# Mutating a minibinder against a Triparma kinesin light chain

The starting design is an 81-residue, four-helix minibinder set against a largely helical surface of its target, kinesin light chain from Triparma (possibly just one domain of it).

Target: MGYNELRSCKGKRGRVRNRLHVREAFGEENVVTLNTLNQLGCRLQENGELEESRKVKERCLAGQERVLGEDHKDTLATVMNLGAVYHELEDYEKALEYYERALKGYEKTLGRTHPSTLDTVMNIATVYMDGLKDFGKAE

Starting binder: MSFITALLAELKEQGKKSAGDVFDILVKYYDDDDDDDDDSPNTRYAKRQLRKAKKNPEAAKEALHKFLEDSGDDEIKAILQ

Predicted starting complex, target first:
Amino acid sequence: MGYNELRSCKGKRGRVRNRLHVREAFGEENVVTLNTLNQLGCRLQENGELEESRKVKERCLAGQERVLGEDHKDTLATVMNLGAVYHELEDYEKALEYYERALKGYEKTLGRTHPSTLDTVMNIATVYMDGLKDFGKAE
Amino acid sequence: MSFITALLAELKEQGKKSAGDVFDILVKYYDDDDDDDDDSPNTRYAKRQLRKAKKNPEAAKEALHKFLEDSGDDEIKAILQ
């Protein structure tokens, strides 16, 4: 009762400000911790810290897969974000791996013409455009 | 991959038959939207990619055509003829 009762008391009052205490009590794989990791990853990307953003987002993704599932909207958004980070890092193979996973998940859960699905297709096309230009086409 | 196949089949039904037609549909989808303060980071990134593609539309169409060919889907290949 002690550990869970302390969390329950703070949660009952709707005190969102106590999210950091919940994170410390439940570790990095709970929903509150995952939201914090997602926010940190986005801030790092906006600041141009792409390798650190990648590391944080991969950690976030692994937790989201366990806690929320592979097809959860937040999980798929992180998959898409990782594709974009790898795309900016010019790791086109990894970018496509994540984008194709996101495409499959969005298509399954939201449909073929949903904006998130279309965003993913646009990103894939430009990875091909960037990769063909960088490689000079083997033909 | 199944999404691209279904999109191309829909384009074929509408009388559009190429990777260039897919690109034109994507451009049309975004043409009515300016950058929006409420856009998610993913949407903002995709809009940036669209703007890059519009600066070199023939390269973008070629890349999309190559992506669809590389899918290995026989129905897609038949549509691209």

Binder helix 3 runs across the site from target Ala77 to Asp130. Helix 1 meets target Glu107 and Arg112, helix 2 meets Leu118 and Asp119, and helix 4 covers Tyr128 and Met129. All structures and binding effects described here are computed, not measured. Each variant is made from the baseline, the best design so far, and compared with it.

1. What does M1D+A53L+N56Q do, given that Met1 only grazes target Leu103, Ala53 grazes Met122, Thr126 and Met129, and Asn56 grazes Met129? The variant is predicted to bind more tightly and becomes the baseline. Asp1 forms a salt bridge with target Arg112, Leu53 rests against target Ala125, Thr126 and Met129, and Gln56 also reaches that methionine. Charge pairing and fuller nonpolar packing probably help, though their shares cannot be separated.

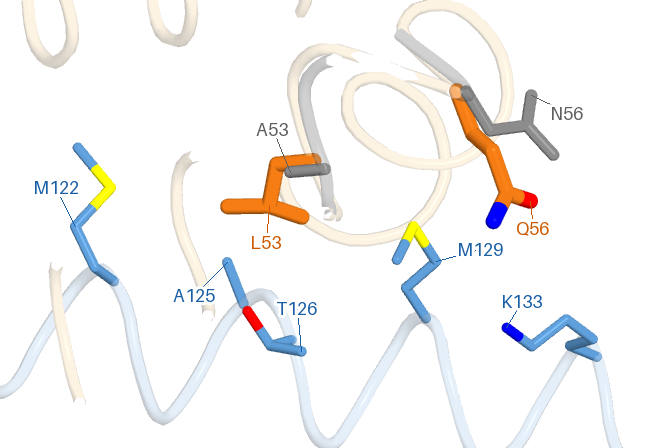
A53L and N56Q near target Ala125, Thr126 and Met129, with old side chains gray, new ones orange and target residues blue. These views use one predicted model apiece and draw its polar contacts as dashes; some don't hold up in repeat predictions, and the text doesn't count them.

2. Binder Asn42 hydrogen-bonds to the backbone of target Ala77 and touches Met80, Leu53 covers target Ala125, Thr126 and Met129, and Glu62 skims target Leu132. How does N42H+L53F+E62K fare? It is expected to reduce affinity sharply, so the baseline stays. His42 keeps the backbone bond, Phe53 trades target Ala125 for Met122, and Lys62 has no steady partner. Binder Asp70 loses its bond to target Tyr128. The bulkier rings may disturb the fit.

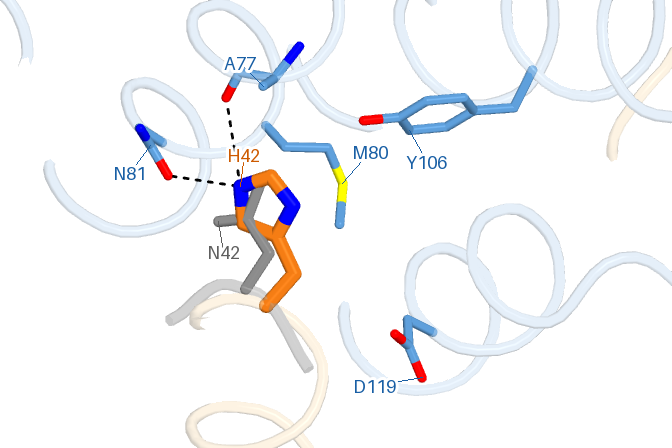
N42H beside target Ala77, Met80 and Asn81.

3. On binder helix 2, Tyr29 only brushes target Leu118, and Asp33 makes no lasting contact. What follows from Y29L+D33N? This variant is expected to be a much stronger binder, and both mutations are kept. Leu29 remains peripheral, but Asn33 settles against target Thr113 and Leu118, and binder Thr5 gains a hydrogen bond to target Arg112. A neutral amide is plausibly easier to bury beside leucine than a carboxylate is.

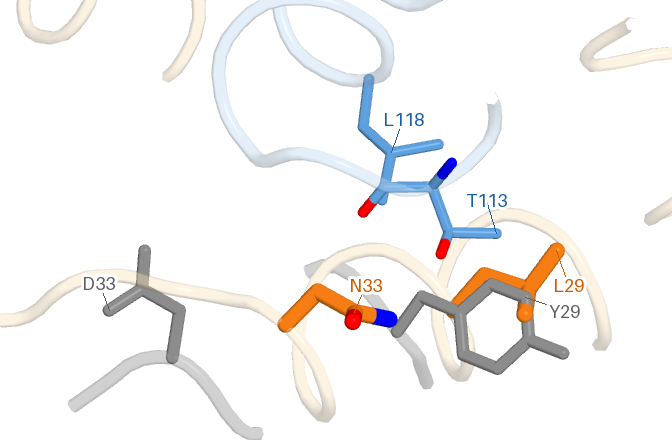
D33N and Y29L near target Thr113 and Leu118, with the old binder laid onto the new pose.

4. Binder Leu26 contacts target Val121 and Met122; Tyr30 lies over target Leu118, Asp119 and Met122, hydrogen-bonding to the aspartate; Gln49 meets target Asn123 and Thr126. What about L26A+Y30D+Q49F? It is predicted to bind far more weakly and is dropped. No reliable pose emerges, so its contacts are unknown. Alanine would offer less nonpolar surface, and Asp30 could repel target Asp119.

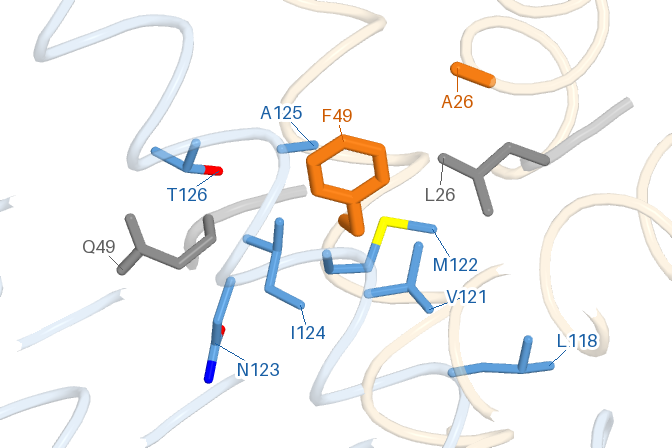
Q49F and L26A laid onto the earlier pose, near target Val121, Met122, Asn123 and Thr126.

5. What happens with L29N+E62R, where Leu29 lightly touches target Thr113 and Leu118, and Glu62 leans on target Leu132? The pair is expected to reduce affinity and is not kept. Asn29 only skims target Leu118, Arg62 only skims target Leu132 and Glu139, and the bond from binder Thr5 to target Arg112 disappears. Position 29 may prefer a nonpolar side chain, but such faint contacts explain little.

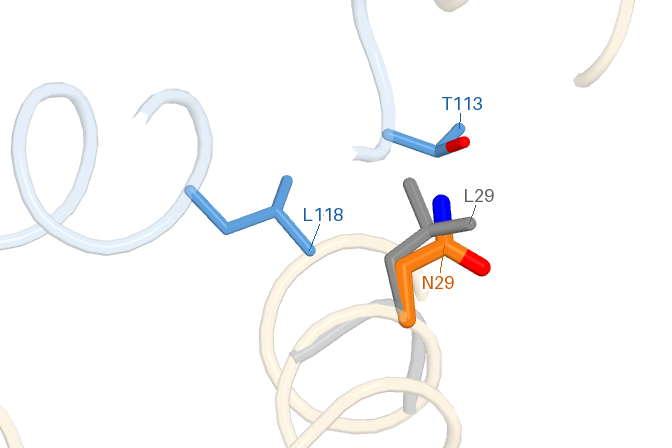
L29N beside target Thr113 and Leu118.

6. Binder Leu26 sits against target Val121 and Met122, Leu53 against Ala125 and Met129, and Ala63 against Tyr128 and Met129. How does L26I+L53I+A63P compare? It is expected to be a much weaker binder, and the baseline stands. Ile26 hardly reaches target Met122, and Ile53 holds only target Thr126. Pro63 adds target Leu132, but proline lacks a backbone NH and may strain helix 4. Isoleucine, branching nearer the backbone, apparently fits less well than leucine.

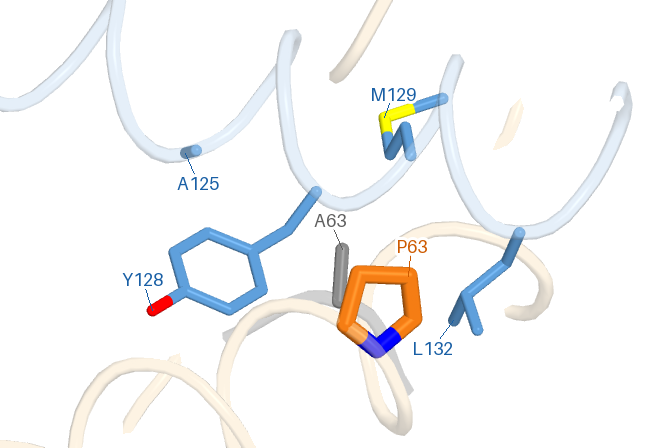
A63P among target Ala125, Tyr128, Met129 and Leu132.

7. Binder Tyr30 hydrogen-bonds to target Asp119; Tyr45 bonds to target His87 and contacts Ala84, Glu88 and Asn123; Gln56 touches target Met129. What is the effect of Y30F+Y45H+Q56N? The variant is predicted to bind more weakly and is set aside. Phe30, lacking the hydroxyl, loses its bond. His45 bonds to target Tyr99 but keeps only Ala84 among the former partners, and Asn56 scarcely reaches target Met129. Each smaller side chain probably gives up something useful.

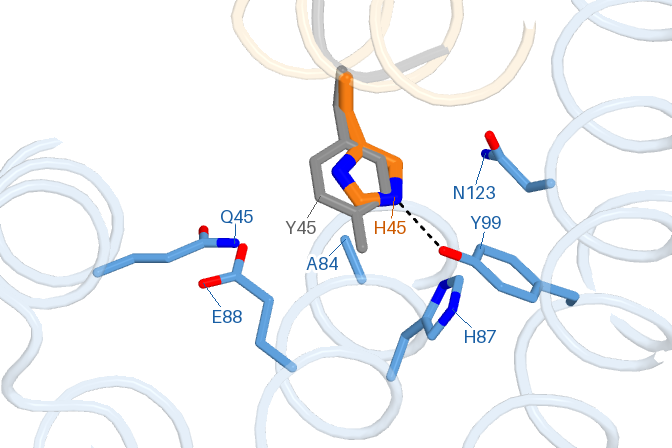
Y45H near target Ala84, His87, Glu88 and Tyr99.

8. What comes of D1Y+A46T+Q56Y, when Asp1 now only brushes target Glu107 and Arg112, Ala46 rests on target Asp119, and Gln56 on target Met129? These mutations are expected to reduce affinity greatly and are discarded. Both tyrosines make only glancing contact. Thr46 adds target Met122 and a hydrogen bond to Asn123, while binder Gln49 loses that asparagine. Threonine may crowd the interface, and its new bond does not rescue the variant.

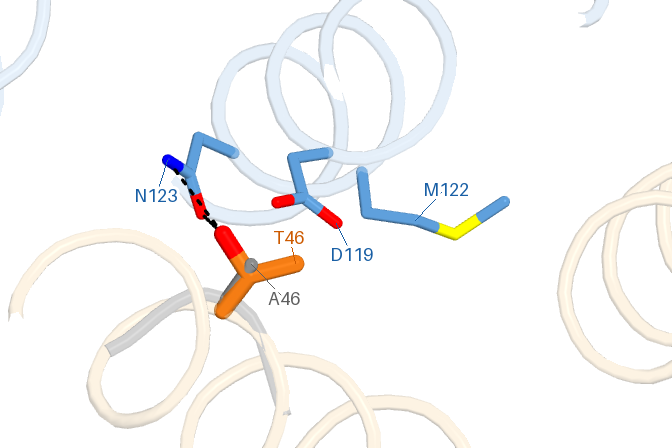
A46T beside target Asp119, Met122 and Asn123.

9. Binder Ala6 touches target Arg112, Asn42 bonds to the backbone of target Ala77, and Gln56 lies on target Met129. Where does A6Q+N42M+Q56F lead? It is predicted to bind much more weakly, leaving the baseline in place. Gln6 still meets target Arg112, but Phe56 only grazes target Met129 and Lys133. Met42 lies against target Met80 and Asn81 without the backbone bond, a likely cost of replacing a hydrogen-bond donor with a nonpolar chain.

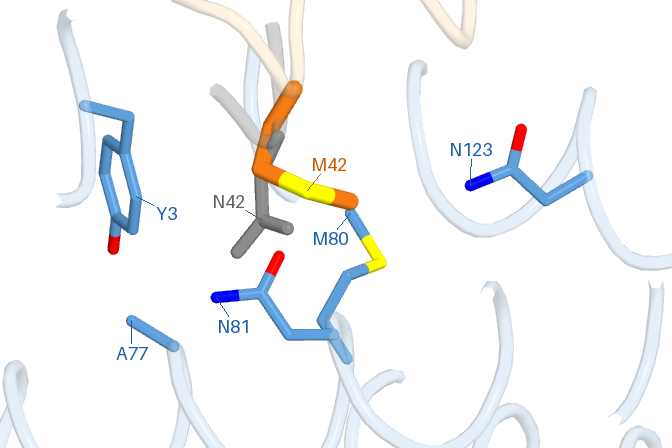
N42M near target Ala77, Met80 and Asn81.

10. With binder Asp1 skimming target Glu107 and Arg112, Ala59 on target Met129 and Lys66 on target Tyr128, how does D1Y+A59L+K66G do? It is expected to be a weaker binder and is not carried forward. Leu59 adds target Leu132 and Lys133, yet binder Lys52 and Gln56 both lose target Met129. Tyr1 and Gly66 make little contact. Leucine may displace its neighbors, while glycine gives up the packing that lysine supplied.

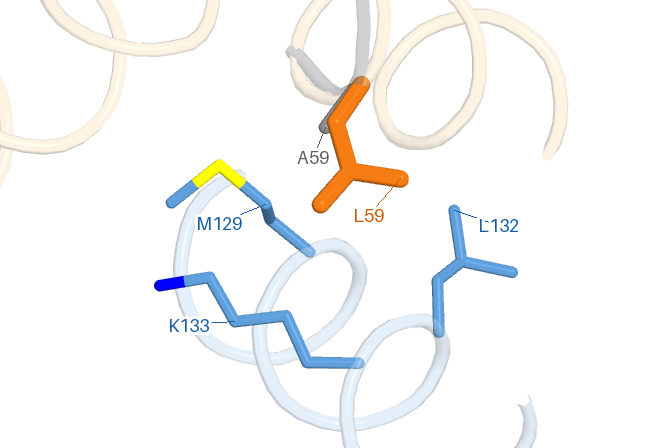
A59L beside target Met129, Leu132 and Lys133.

11. Binder Asn33 meets target Thr113 and Leu118, Arg44 forms a salt bridge with target Glu46, and Tyr45 engages target Ala84, His87, Glu88 and Asn123. What does N33L+R44H+Y45V change? It is expected to reduce affinity substantially, so the baseline holds. Leu33 contacts target Pro115 and Leu118, but His44 has no steady partner and Val45 merely brushes target Asn123. Losing both the charge pair and the aromatic ring is the probable cause.

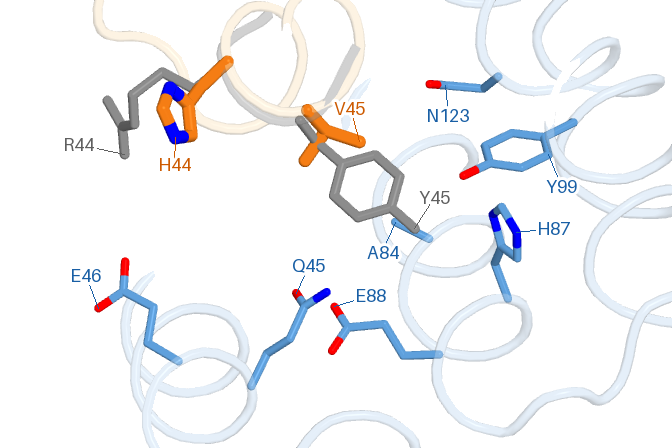
Y45V and R44H near target Glu46, Ala84, His87 and Glu88.

12. Binder Ser2 grazes target Glu107 and Arg112, Glu62 rests on target Leu132, and Ala63 on target Tyr128 and Met129. How does S2T+E62K+A63G turn out? It is predicted to bind more tightly and becomes the baseline. Thr2 packs against target Glu107, while Lys62 and Gly63 make only light contact. Binder Leu29 gains target Leu118, and Leu53 gains target Thr126. Threonine's methyl group may help, and glycine may let the helices settle differently. E62K also appears in variant 2, so its own effect is unclear.

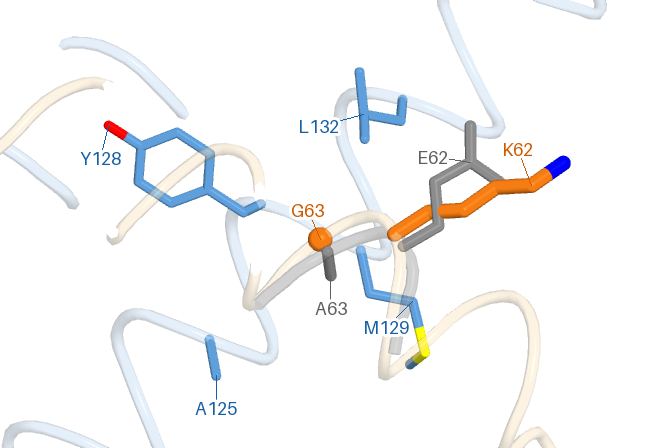
A63G and E62K near target Ala125, Tyr128, Met129 and Leu132.

13. What results from A6G+Q49M+G63N, given that Ala6 contacts target Arg112, Gln49 contacts target Thr126, and Gly63 skims target Ala125, Tyr128, Met129 and Leu132? The variant is expected to be a far weaker binder and is dropped. It cannot be placed on the target with confidence, so explanations are tentative. Asparagine may be too large at position 63, glycine may loosen helix 1, and methionine removes a polar group near target Thr126.

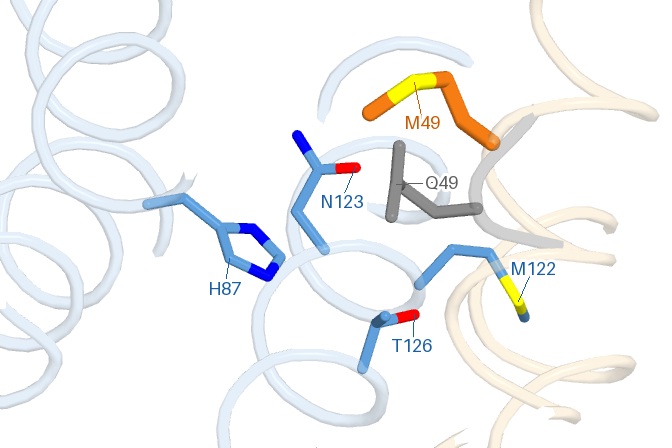
Q49M laid onto the earlier pose, near target His87, Met122, Asn123 and Thr126.

14. Binder Thr5 hydrogen-bonds to target Arg112, and Phe67 lies against target Ile124 and Tyr128. What does T5R+F67T do? The pair is expected to reduce affinity steeply, and neither mutation is kept. Arg5 finds no stable contact, and binder Asp1 stops packing against target Arg112, perhaps because the two arginines repel. Thr67 keeps the same partners as phenylalanine but probably buries less of their surface.

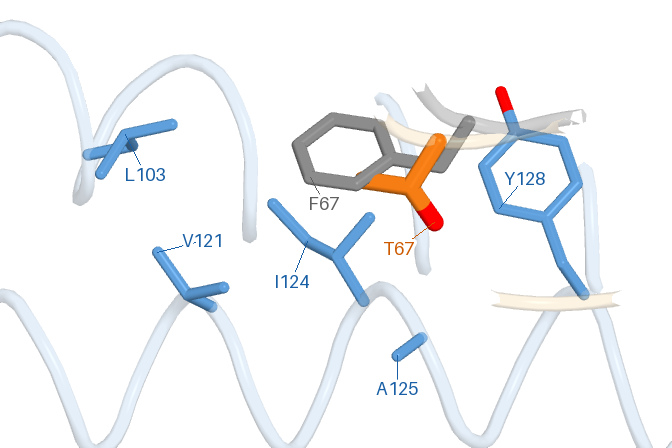
F67T near target Val121, Ile124 and Tyr128.

15. How does Y30L+L53V fare, when Tyr30 covers target Leu118, Asp119 and Met122, and Leu53 covers target Ala125, Thr126 and Met129? It is predicted to bind far more weakly, and the baseline is unchanged. Leu30 keeps the nonpolar partners but loses target Asp119, as does binder Thr43. Val53 contacts only target Met122. The likely costs are the lost hydrogen bonds to the aspartate and valine's shorter reach.

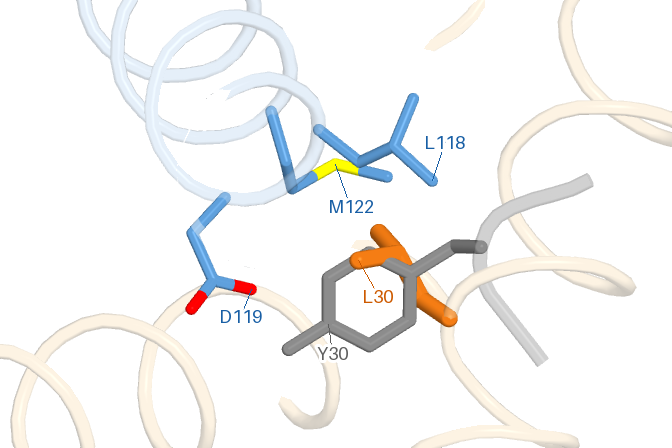
Y30L beside target Leu118, Asp119 and Met122.

16. Binder Leu26 touches target Val121 and Met122, Tyr45 bonds to target His87 amid Ala84, Glu88 and Asn123, and Leu64 grazes target Ala125. What about L26H+Y45W+L64Y? It is expected to be a much weaker binder and is set aside. His26 bonds to the backbone of target Leu118, Trp45 bonds to target Tyr99 instead of His87, and Tyr64 takes over target Ala125 from binder Leu53. These contacts do not explain the result well, though crowding or burial of a polar histidine might.

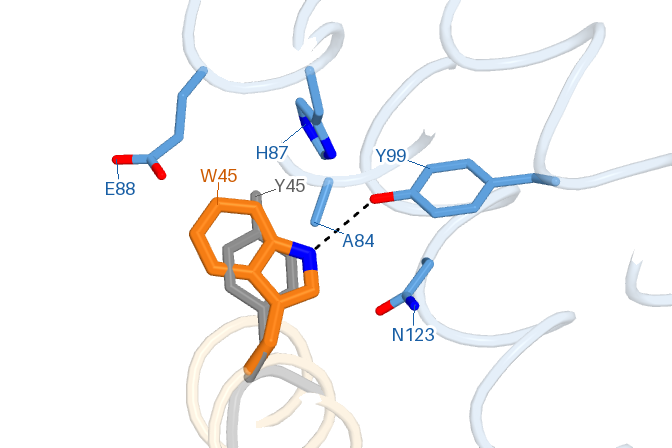
Y45W near target Ala84, His87, Glu88 and Tyr99.

The best design overall is variant 12, which carries M1D+S2T+Y29L+D33N+A53L+N56Q+E62K+A63G and is predicted to bind far more tightly than the start.

Final binder: DTFITALLAELKEQGKKSAGDVFDILVKLYDDNDDDDDDSPNTRYAKRQLRKLKKQPEAAKKGLHKFLEDSGDDEIKAILQ

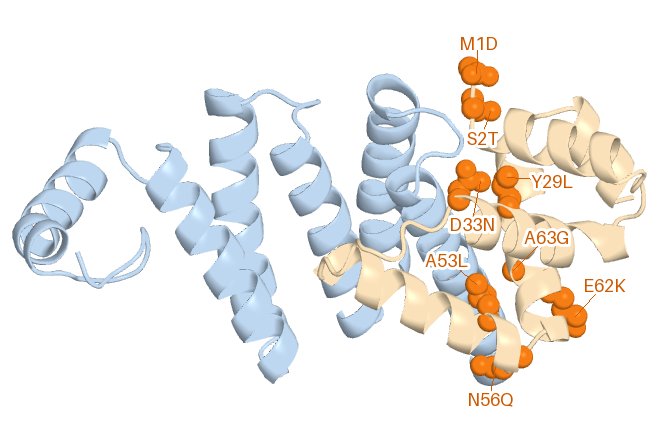
The final complex, with the target pale blue, the binder pale orange and side chains that differ from the start as orange spheres.

For this target, the predictions favor closely fitted nonpolar side chains along the helix from target Leu118 to Met129: binder Leu26 on Val121 and Met122, Leu53 on Ala125 and Met129, and Phe67 on Ile124 and Tyr128. They favor tyrosines at binder positions 30 and 45, which combine ring packing with hydrogen bonds to target Asp119 and His87. Around this core, they favor neutral amides at binder positions 33, 42, 49 and 56, small residues at 46 and 63, and Asp1 and Thr5 facing target Arg112.

Because the mutations come in groups, each preference is an inference. The predictions argue against removing those tyrosine hydroxyls, replacing the core leucines with shorter, beta-branched or aromatic residues, enlarging the small positions, and placing like charges beside target Asp119 or Arg112.